The target was a bacterial protein described as a possible pectin degradation protein.

Target sequence: MMEYFCNLEKVQQKTLLEGVRMKAVFGERIMMSFFDLDAGAVIPEHHHPHEQMGYVISGVLEFQIGGQQKICQTGDSYIIPSNVPHQVKVSDDAPARVLDVFSPPREEYK

Starting binder sequence: MDERSEKILRALRLMAALASDPARRDLAESMIDRLEARPSEDRDFERTVVRGLAAMVRADEADEEFERDGAAEFRELMRRLLREQ

Predicted structure:
Amino acid sequence: MMEYFCNLEKVQQKTLLEGVRMKAVFGERIMMSFFDLDAGAVIPEHHHPHEQMGYVISGVLEFQIGGQQKICQTGDSYIIPSNVPHQVKVSDDAPARVLDVFSPPREEYK
Amino acid sequence: MDERSEKILRALRLMAALASDPARRDLAESMIDRLEARPSEDRDFERTVVRGLAAMVRADEADEEFERDGAAEFRELMRRLLREQ
Repeated sequence: MMEYFCNLEKVQQKTLLEGVRMKAVFGERIMMSFFDLDAGAVIPEHHHPHEQMGYVISGVLEFQIGGQQKICQTGDSYIIPSNVPHQVKVSDDAPARVLDVFSPPREEYK
Repeated sequence: MDERSEKILRALRLMAALASDPARRDLAESMIDRLEARPSEDRDFERTVVRGLAAMVRADEADEEFERDGAAEFRELMRRLLREQ
């Protein structure tokens, strides 16, 4: 039977790198990834073919996207087009949570 | 490319080959692409890559997946890279 409602407490948590954990929910053409990030965590500059949009659920993060830098905080959103290089640094003062949306789904997160 | 950047590339290639988690493999491969495209001049990027590699290996060790051929070389490279930083 198909489940239409997600309970994140039941979703397996995966650790991408120390200090960076995520839970992913997959649709057919789109997915959501909920990241829990430790204070001071860094995801070094990288790229992927998936288009990404994100929303800061809580915390303060420094983004670099396509060479532009911005400090994003609770309530801010961002767009990362396909293959645009980006880096994320979480403030040293507190952890952060973000929701990222990808299309197509990132199969490597399964 | 100088000696440090070459060590970082070697460590990234080992991470990509050794990681059983496709997400970490793909992340390492993307960092390889970035470093090869601009091989010599972004010490801040290199610093974040070394920090990220250290964090990736800790995640792999927690998953008990990082005990394959090449792991000893990778750990020695990381020890040297972190000491130099």

All structures and binding outcomes described here were predicted by computation, and none was measured.

The first mutant carried D26S, in helix 2 of the binder, where Asp26 lay close to the target's Glu108. The mutation was predicted to boost binding and entered the parent sequence, the best design so far. Ser26 only grazed target Arg106 and Glu108, while binder Ala23 gained a backbone hydrogen bond with Glu108 and binder Arg51 lost its bond to target Gly40. Relief of repulsion between two carboxylates probably explained the gain.

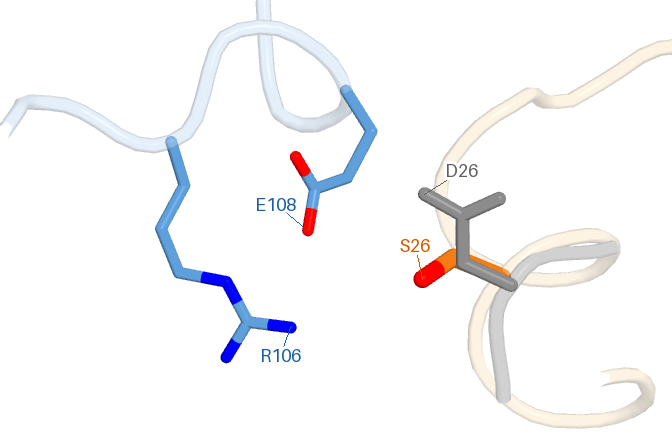
D26S beside target Arg106 and Glu108, with the old side chain gray, the new one orange and target residues blue. Only one of the repeated predictions is pictured each time, with dashes for its possible hydrogen bonds; some don't hold up in repeat predictions, and the text doesn't count them.

R34W replaced a helix 2 arginine that formed a salt bridge with target Glu45. Computed binding went down, and Arg34 was kept. The tryptophan hydrogen-bonded to Glu45 and lay against target Glu45, His46, His47 and Pro85, and binder Ser26 gained a hydrogen bond to target Glu108. The added contacts apparently could not repay the loss of a charge pair.

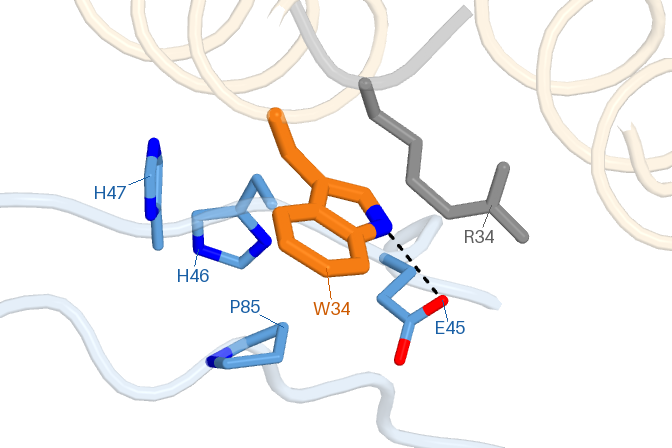
R34W with target Glu45, His46, His47 and Pro85.

In the same helix, L27Q altered a leucine that rested on target Leu16 and His46. This was predicted to be severely damaging and was discarded. The mutant could not be placed reliably on the target, so its contacts were unknown. A polar amide was probably a poor substitute for leucine against a hydrophobic surface.

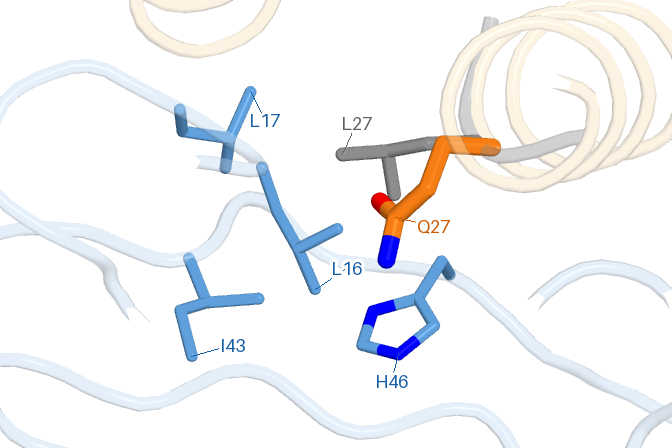
L27Q with target Leu16, Leu17, Ile43 and His46.

L27K exchanged the same leucine, with its contacts to target Leu16 and His46, for lysine. The mutant was far inferior by the score, and Leu27 stayed. Again no trustworthy complex emerged. Lysine has a long hydrocarbon stem, but its charged tip is costly to remove from water, and the two substitutions together suggested a need for a nonpolar side chain.

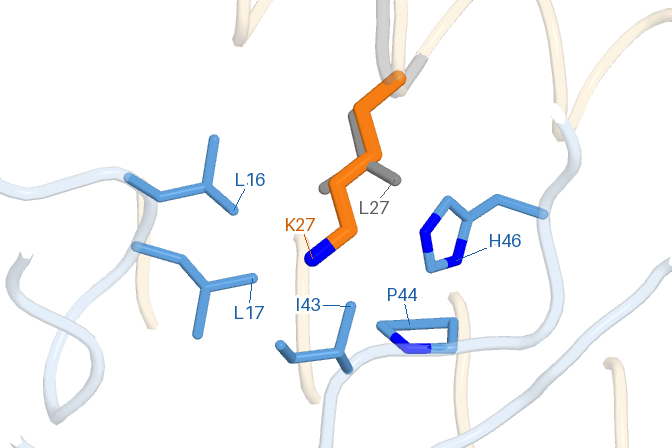
L27K, overlaid on the parent's pose, with target Leu16, Leu17, Ile43, Pro44 and His46.

E41G changed a binder loop glutamate that had no stable contact with the target. Computed binding went up, and the mutant became the parent sequence. Gly41 made no lasting contact either, but binder Arg34 gained packing against target Glu45, His47 and Pro85, while binder Arg24 lost a hydrogen bond to the backbone of target Leu16. A more flexible loop may have let helix 2 settle differently.

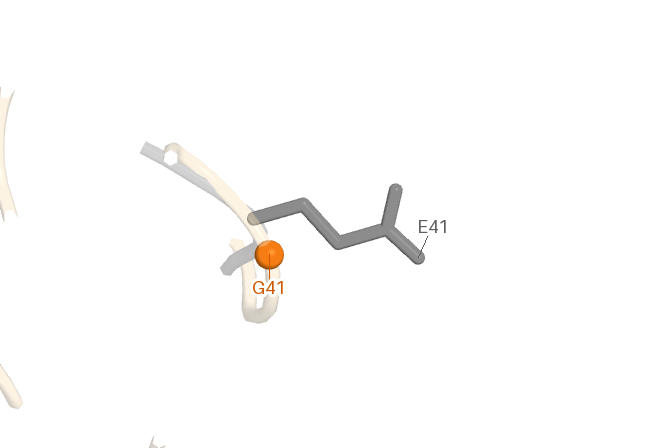
E41G, with no target residue near enough to draw.

R34W was then tried in this new parent, where Arg34 touched target Glu45, His46, His47 and Pro85 and retained its salt bridge. The mutation was predicted to diminish binding sharply and was rejected. Trp34 contacted only Glu45 and Pro85, so it probably paid for losing both the charge pair and the histidine contacts.

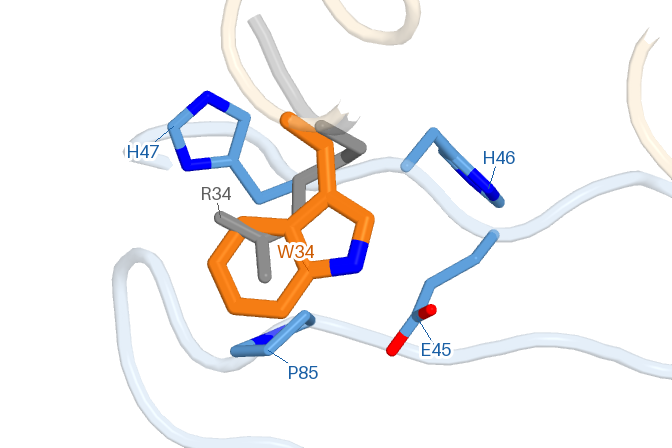
R34W in the Gly41 background, with target Glu45, His46, His47 and Pro85.

In helix 3, R58K replaced an arginine that lay against target Glu18 and formed a salt bridge with it. The exchange was predicted to be tolerated, without a gain, so the parent sequence stood. Lysine preserved both interactions, suggesting that positive charge mattered more here than the shape of the group carrying it.

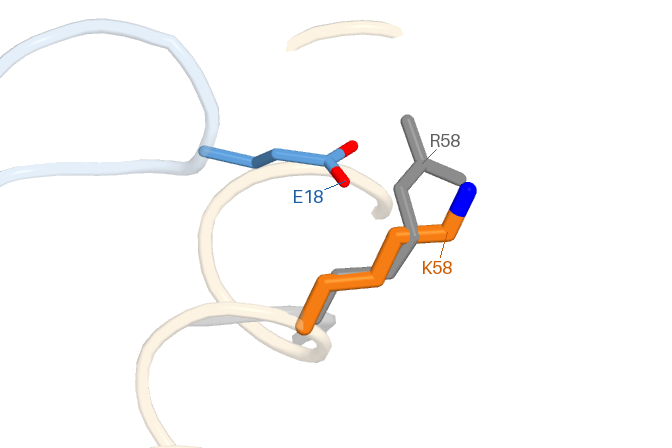
R58K with target Glu18.

The next mutant combined T48V, A55G and A59V in helix 3. Binder Thr48 had touched target Pro44, Ala55 had touched target Leu17 and Glu18, with a backbone hydrogen bond to the latter, and Ala59 had touched Leu17. The combination was predicted to be advantageous, and all three mutations were carried forward. Val48 still met Pro44, Gly55 gave up the packing but kept the hydrogen bond, and Val59 reached target Thr15 as well as Leu17. The valines may have improved the nonpolar fit, although no single mutation could be credited.

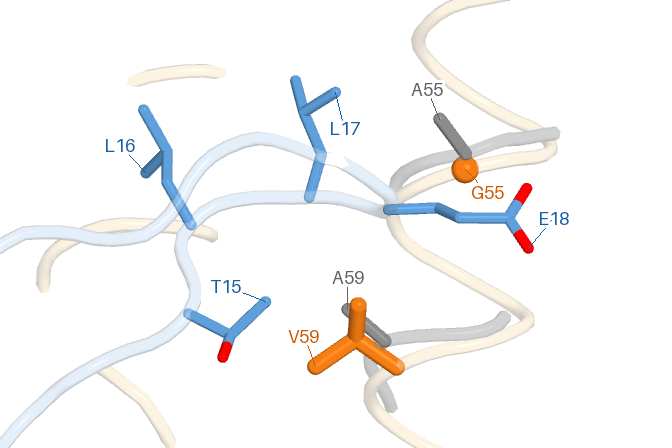
A59V and A55G with target Thr15, Leu16, Leu17 and Glu18.

A19S added a hydroxyl to a binder loop alanine that had no consistent partner on the target. Computed binding stayed about level, and alanine was retained. The serine found no partner either, which probably explained its lack of effect.

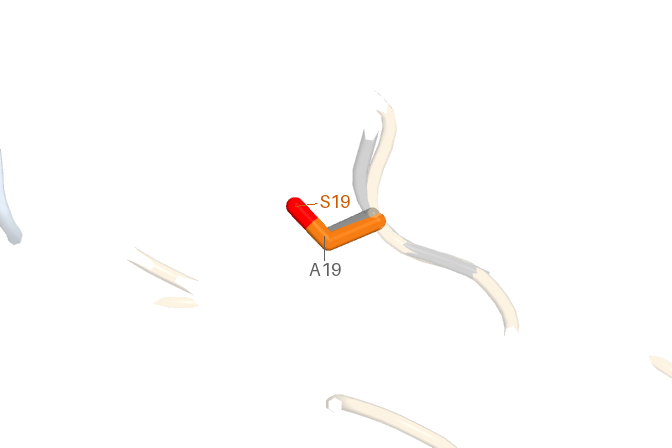
A19S, with no target residue within drawing distance.

F45Y modified the binder's Phe45, which leaned on the target's Glu45 from helix 3. It was expected neither to help nor to hurt and was not adopted. Tyrosine kept that contact and added a hydrogen bond to the Glu45 backbone. Such a bond replaces bonds to water, so its net worth may have been small.

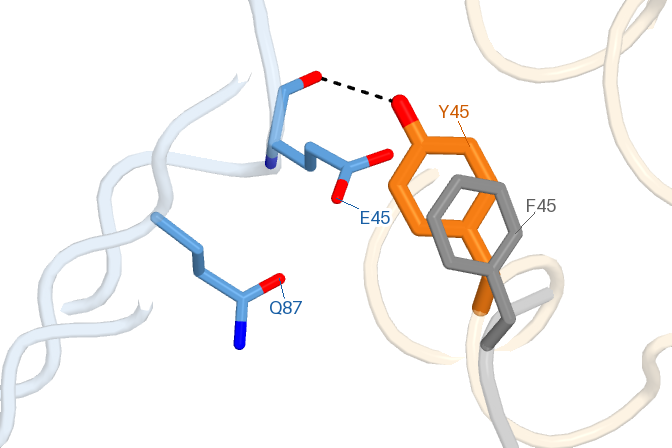
F45Y with target Glu45 and Gln87.

At the binder's C terminus, Q85L replaced a glutamine with no persistent target contact. The mutant was comparable by the score, leaving the parent sequence unchanged. Leu85 also stayed out of the interface, where its hydrophobicity presumably had nothing to act on.

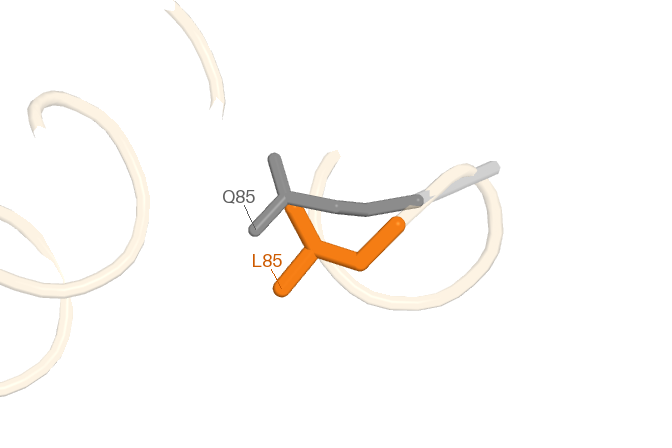
Q85L, with no target residue close enough to show.

S5A in helix 1, M56L in helix 3 and R68E in a loop were introduced together. Of the original residues, only Met56 steadily touched the target, at Leu17. The set was expected to hurt binding and was dropped. Leu56 still met Leu17 and the other two positions remained uninvolved, but binder Ser26 lost its packing against target Glu108. These contacts did not reveal which mutation was responsible.

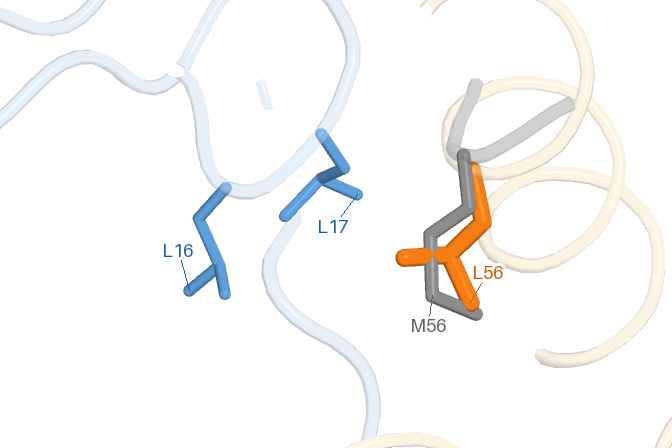
M56L with target Leu16 and Leu17.

F74L replaced a helix 4 phenylalanine that made no sustained contact with the target. The mutant proved superior by the score and became the parent sequence. Leu74 was likewise outside the interface, and the contacts offered no explanation. Altered packing within the binder was one possibility.

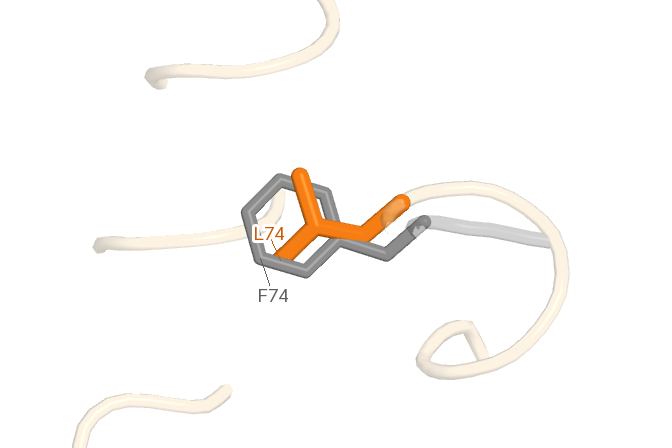
F74L, with no target residue near enough to appear.

With Leu74 in place, R34W again removed the arginine that paired with target Glu45 and lay along His46, His47 and Pro85. It was predicted to diminish binding, so Arg34 remained. Tryptophan packed against the same residues but could form no salt bridge, which pointed to charge as the arginine's advantage.

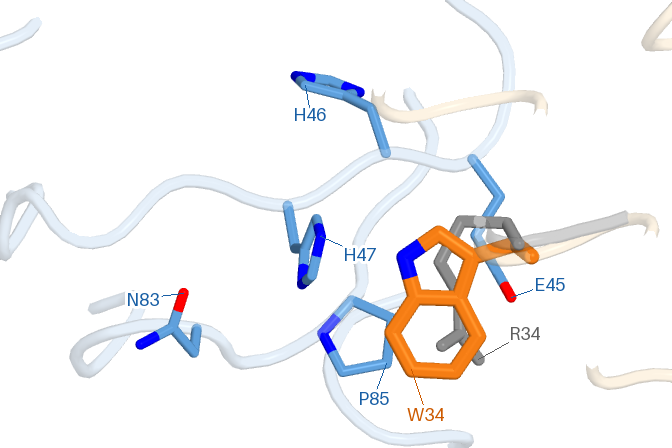
R34W with target Glu45, His46, His47, Asn83 and Pro85.

D21H changed a binder loop aspartate that only brushed target Lys14 and Glu108. Computed binding hardly moved, and the mutation was left out. His21 rested on Lys14 and hydrogen-bonded to the backbone of target Lys110. A bond to the end of a chain, which is often mobile, may have offered little stabilization.

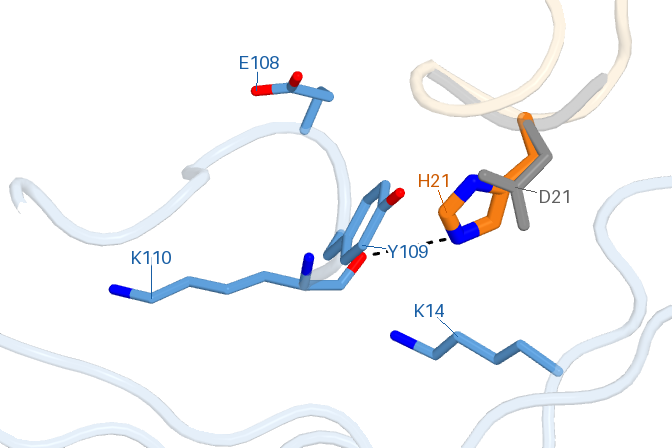
D21H with target Lys14, Glu108, Tyr109 and Lys110.

In another binder loop, R38L replaced an arginine that formed a salt bridge with target Glu45. Computed binding went down steeply, and the parent sequence was kept. The model gave no dependable arrangement for this mutant. Leucine cannot pair with a carboxylate, so the result suggested that Arg34 alone was not a sufficient partner for Glu45.

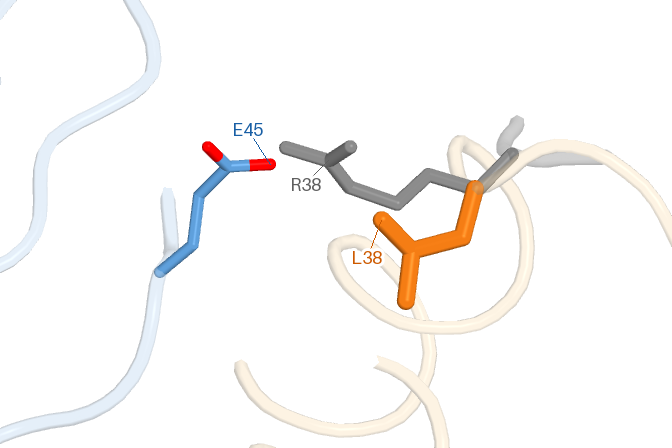
R38L, superimposed on the parent's pose, with target Glu45.

S26R put arginine in place of the helix 2 serine that touched target Glu108. It was predicted to be tolerated but brought no advantage, and serine stayed. Arg26 packed against Glu108, as binder Ala23 now did, without forming a salt bridge. Removing the original negative charge thus seemed to matter more than supplying a positive one.

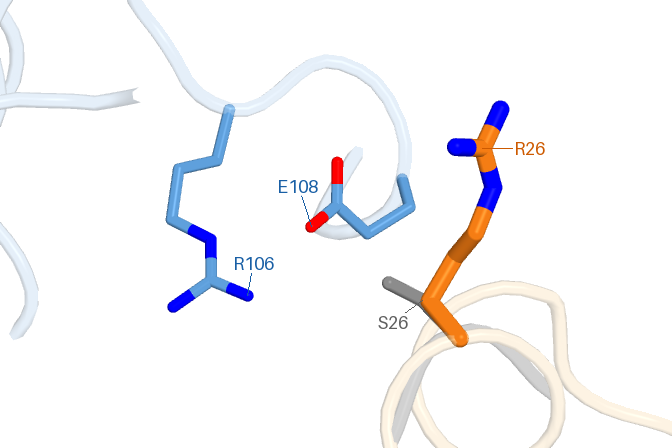
S26R with target Arg106 and Glu108.

Another mutant joined A16V in helix 1 with R34W and M56L. Binder Ala16 had no regular target contact, Arg34 paired with target Glu45 and touched His46, His47 and Pro85, and binder Met56 met target Leu17. The trio was predicted to be highly damaging and was not kept. Val16 remained uninvolved, and Trp34 and Leu56 preserved the packing, but the salt bridge disappeared. Binder Ala23, Val48 and Val59 gained contacts with target Glu108, Gln87 and Glu18, respectively, while binder Ser26 lost its contact with Glu108. The missing charge probably contributed, although its share could not be separated.

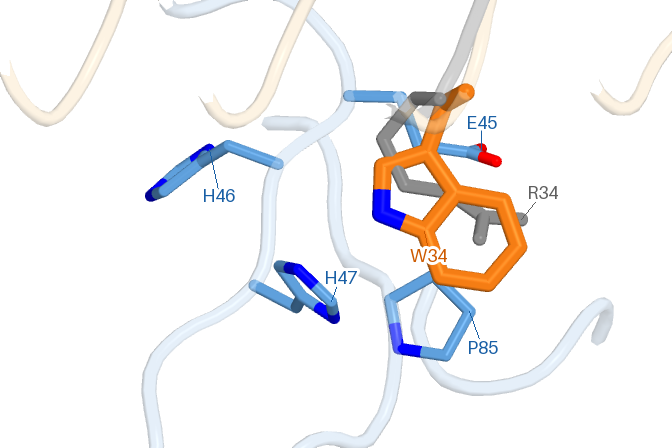
R34W in the triple mutant, with target Glu45, His46, His47 and Pro85.

The best design overall carried D26S, E41G, T48V, A55G, A59V and F74L. It was far superior to the starting binder by the score, and its interface was predicted with confidence.

Final binder sequence: MDERSEKILRALRLMAALASDPARRSLAESMIDRLEARPSGDRDFERVVVRGLAGMVRVDEADEEFERDGAAELRELMRRLLREQ

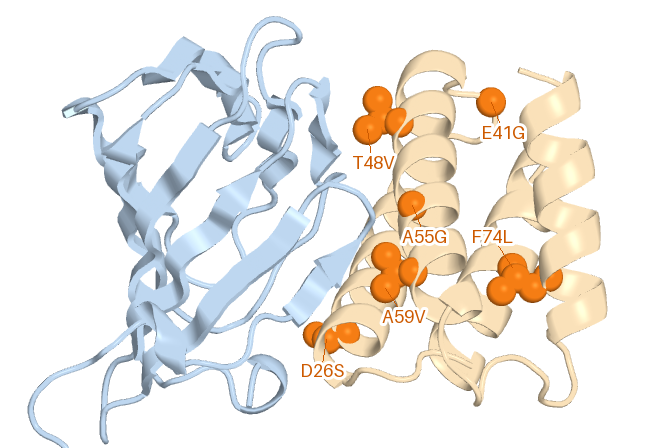
The final complex, with the target pale blue, the binder pale orange and side chains that differ from the start as orange spheres.

The predictions favored a binder that met the target's glutamates with positive charge and its leucines with nonpolar side chains, mainly from helices 2 and 3. The clearest preferences were for binder Arg34 and Arg38 beside target Glu45, and binder Leu27 against target Leu16 and His46. Either arginine or lysine served at position 58, opposite target Glu18, and either serine or arginine at position 26, beside target Glu108. Binder Val48, Gly55 and Val59 were favored as a group, facing target Pro44 and the stretch from Thr15 to Glu18, while binder Gly41 and Leu74 were favored without direct contact.

The predictions argued against aspartate at binder position 26, a polar or charged residue at 27, tryptophan at 34 and leucine at 38. Extra hydrogen bonds from positions 21 and 45 brought no computed benefit, and added packing at 34 did not make up for a lost salt bridge.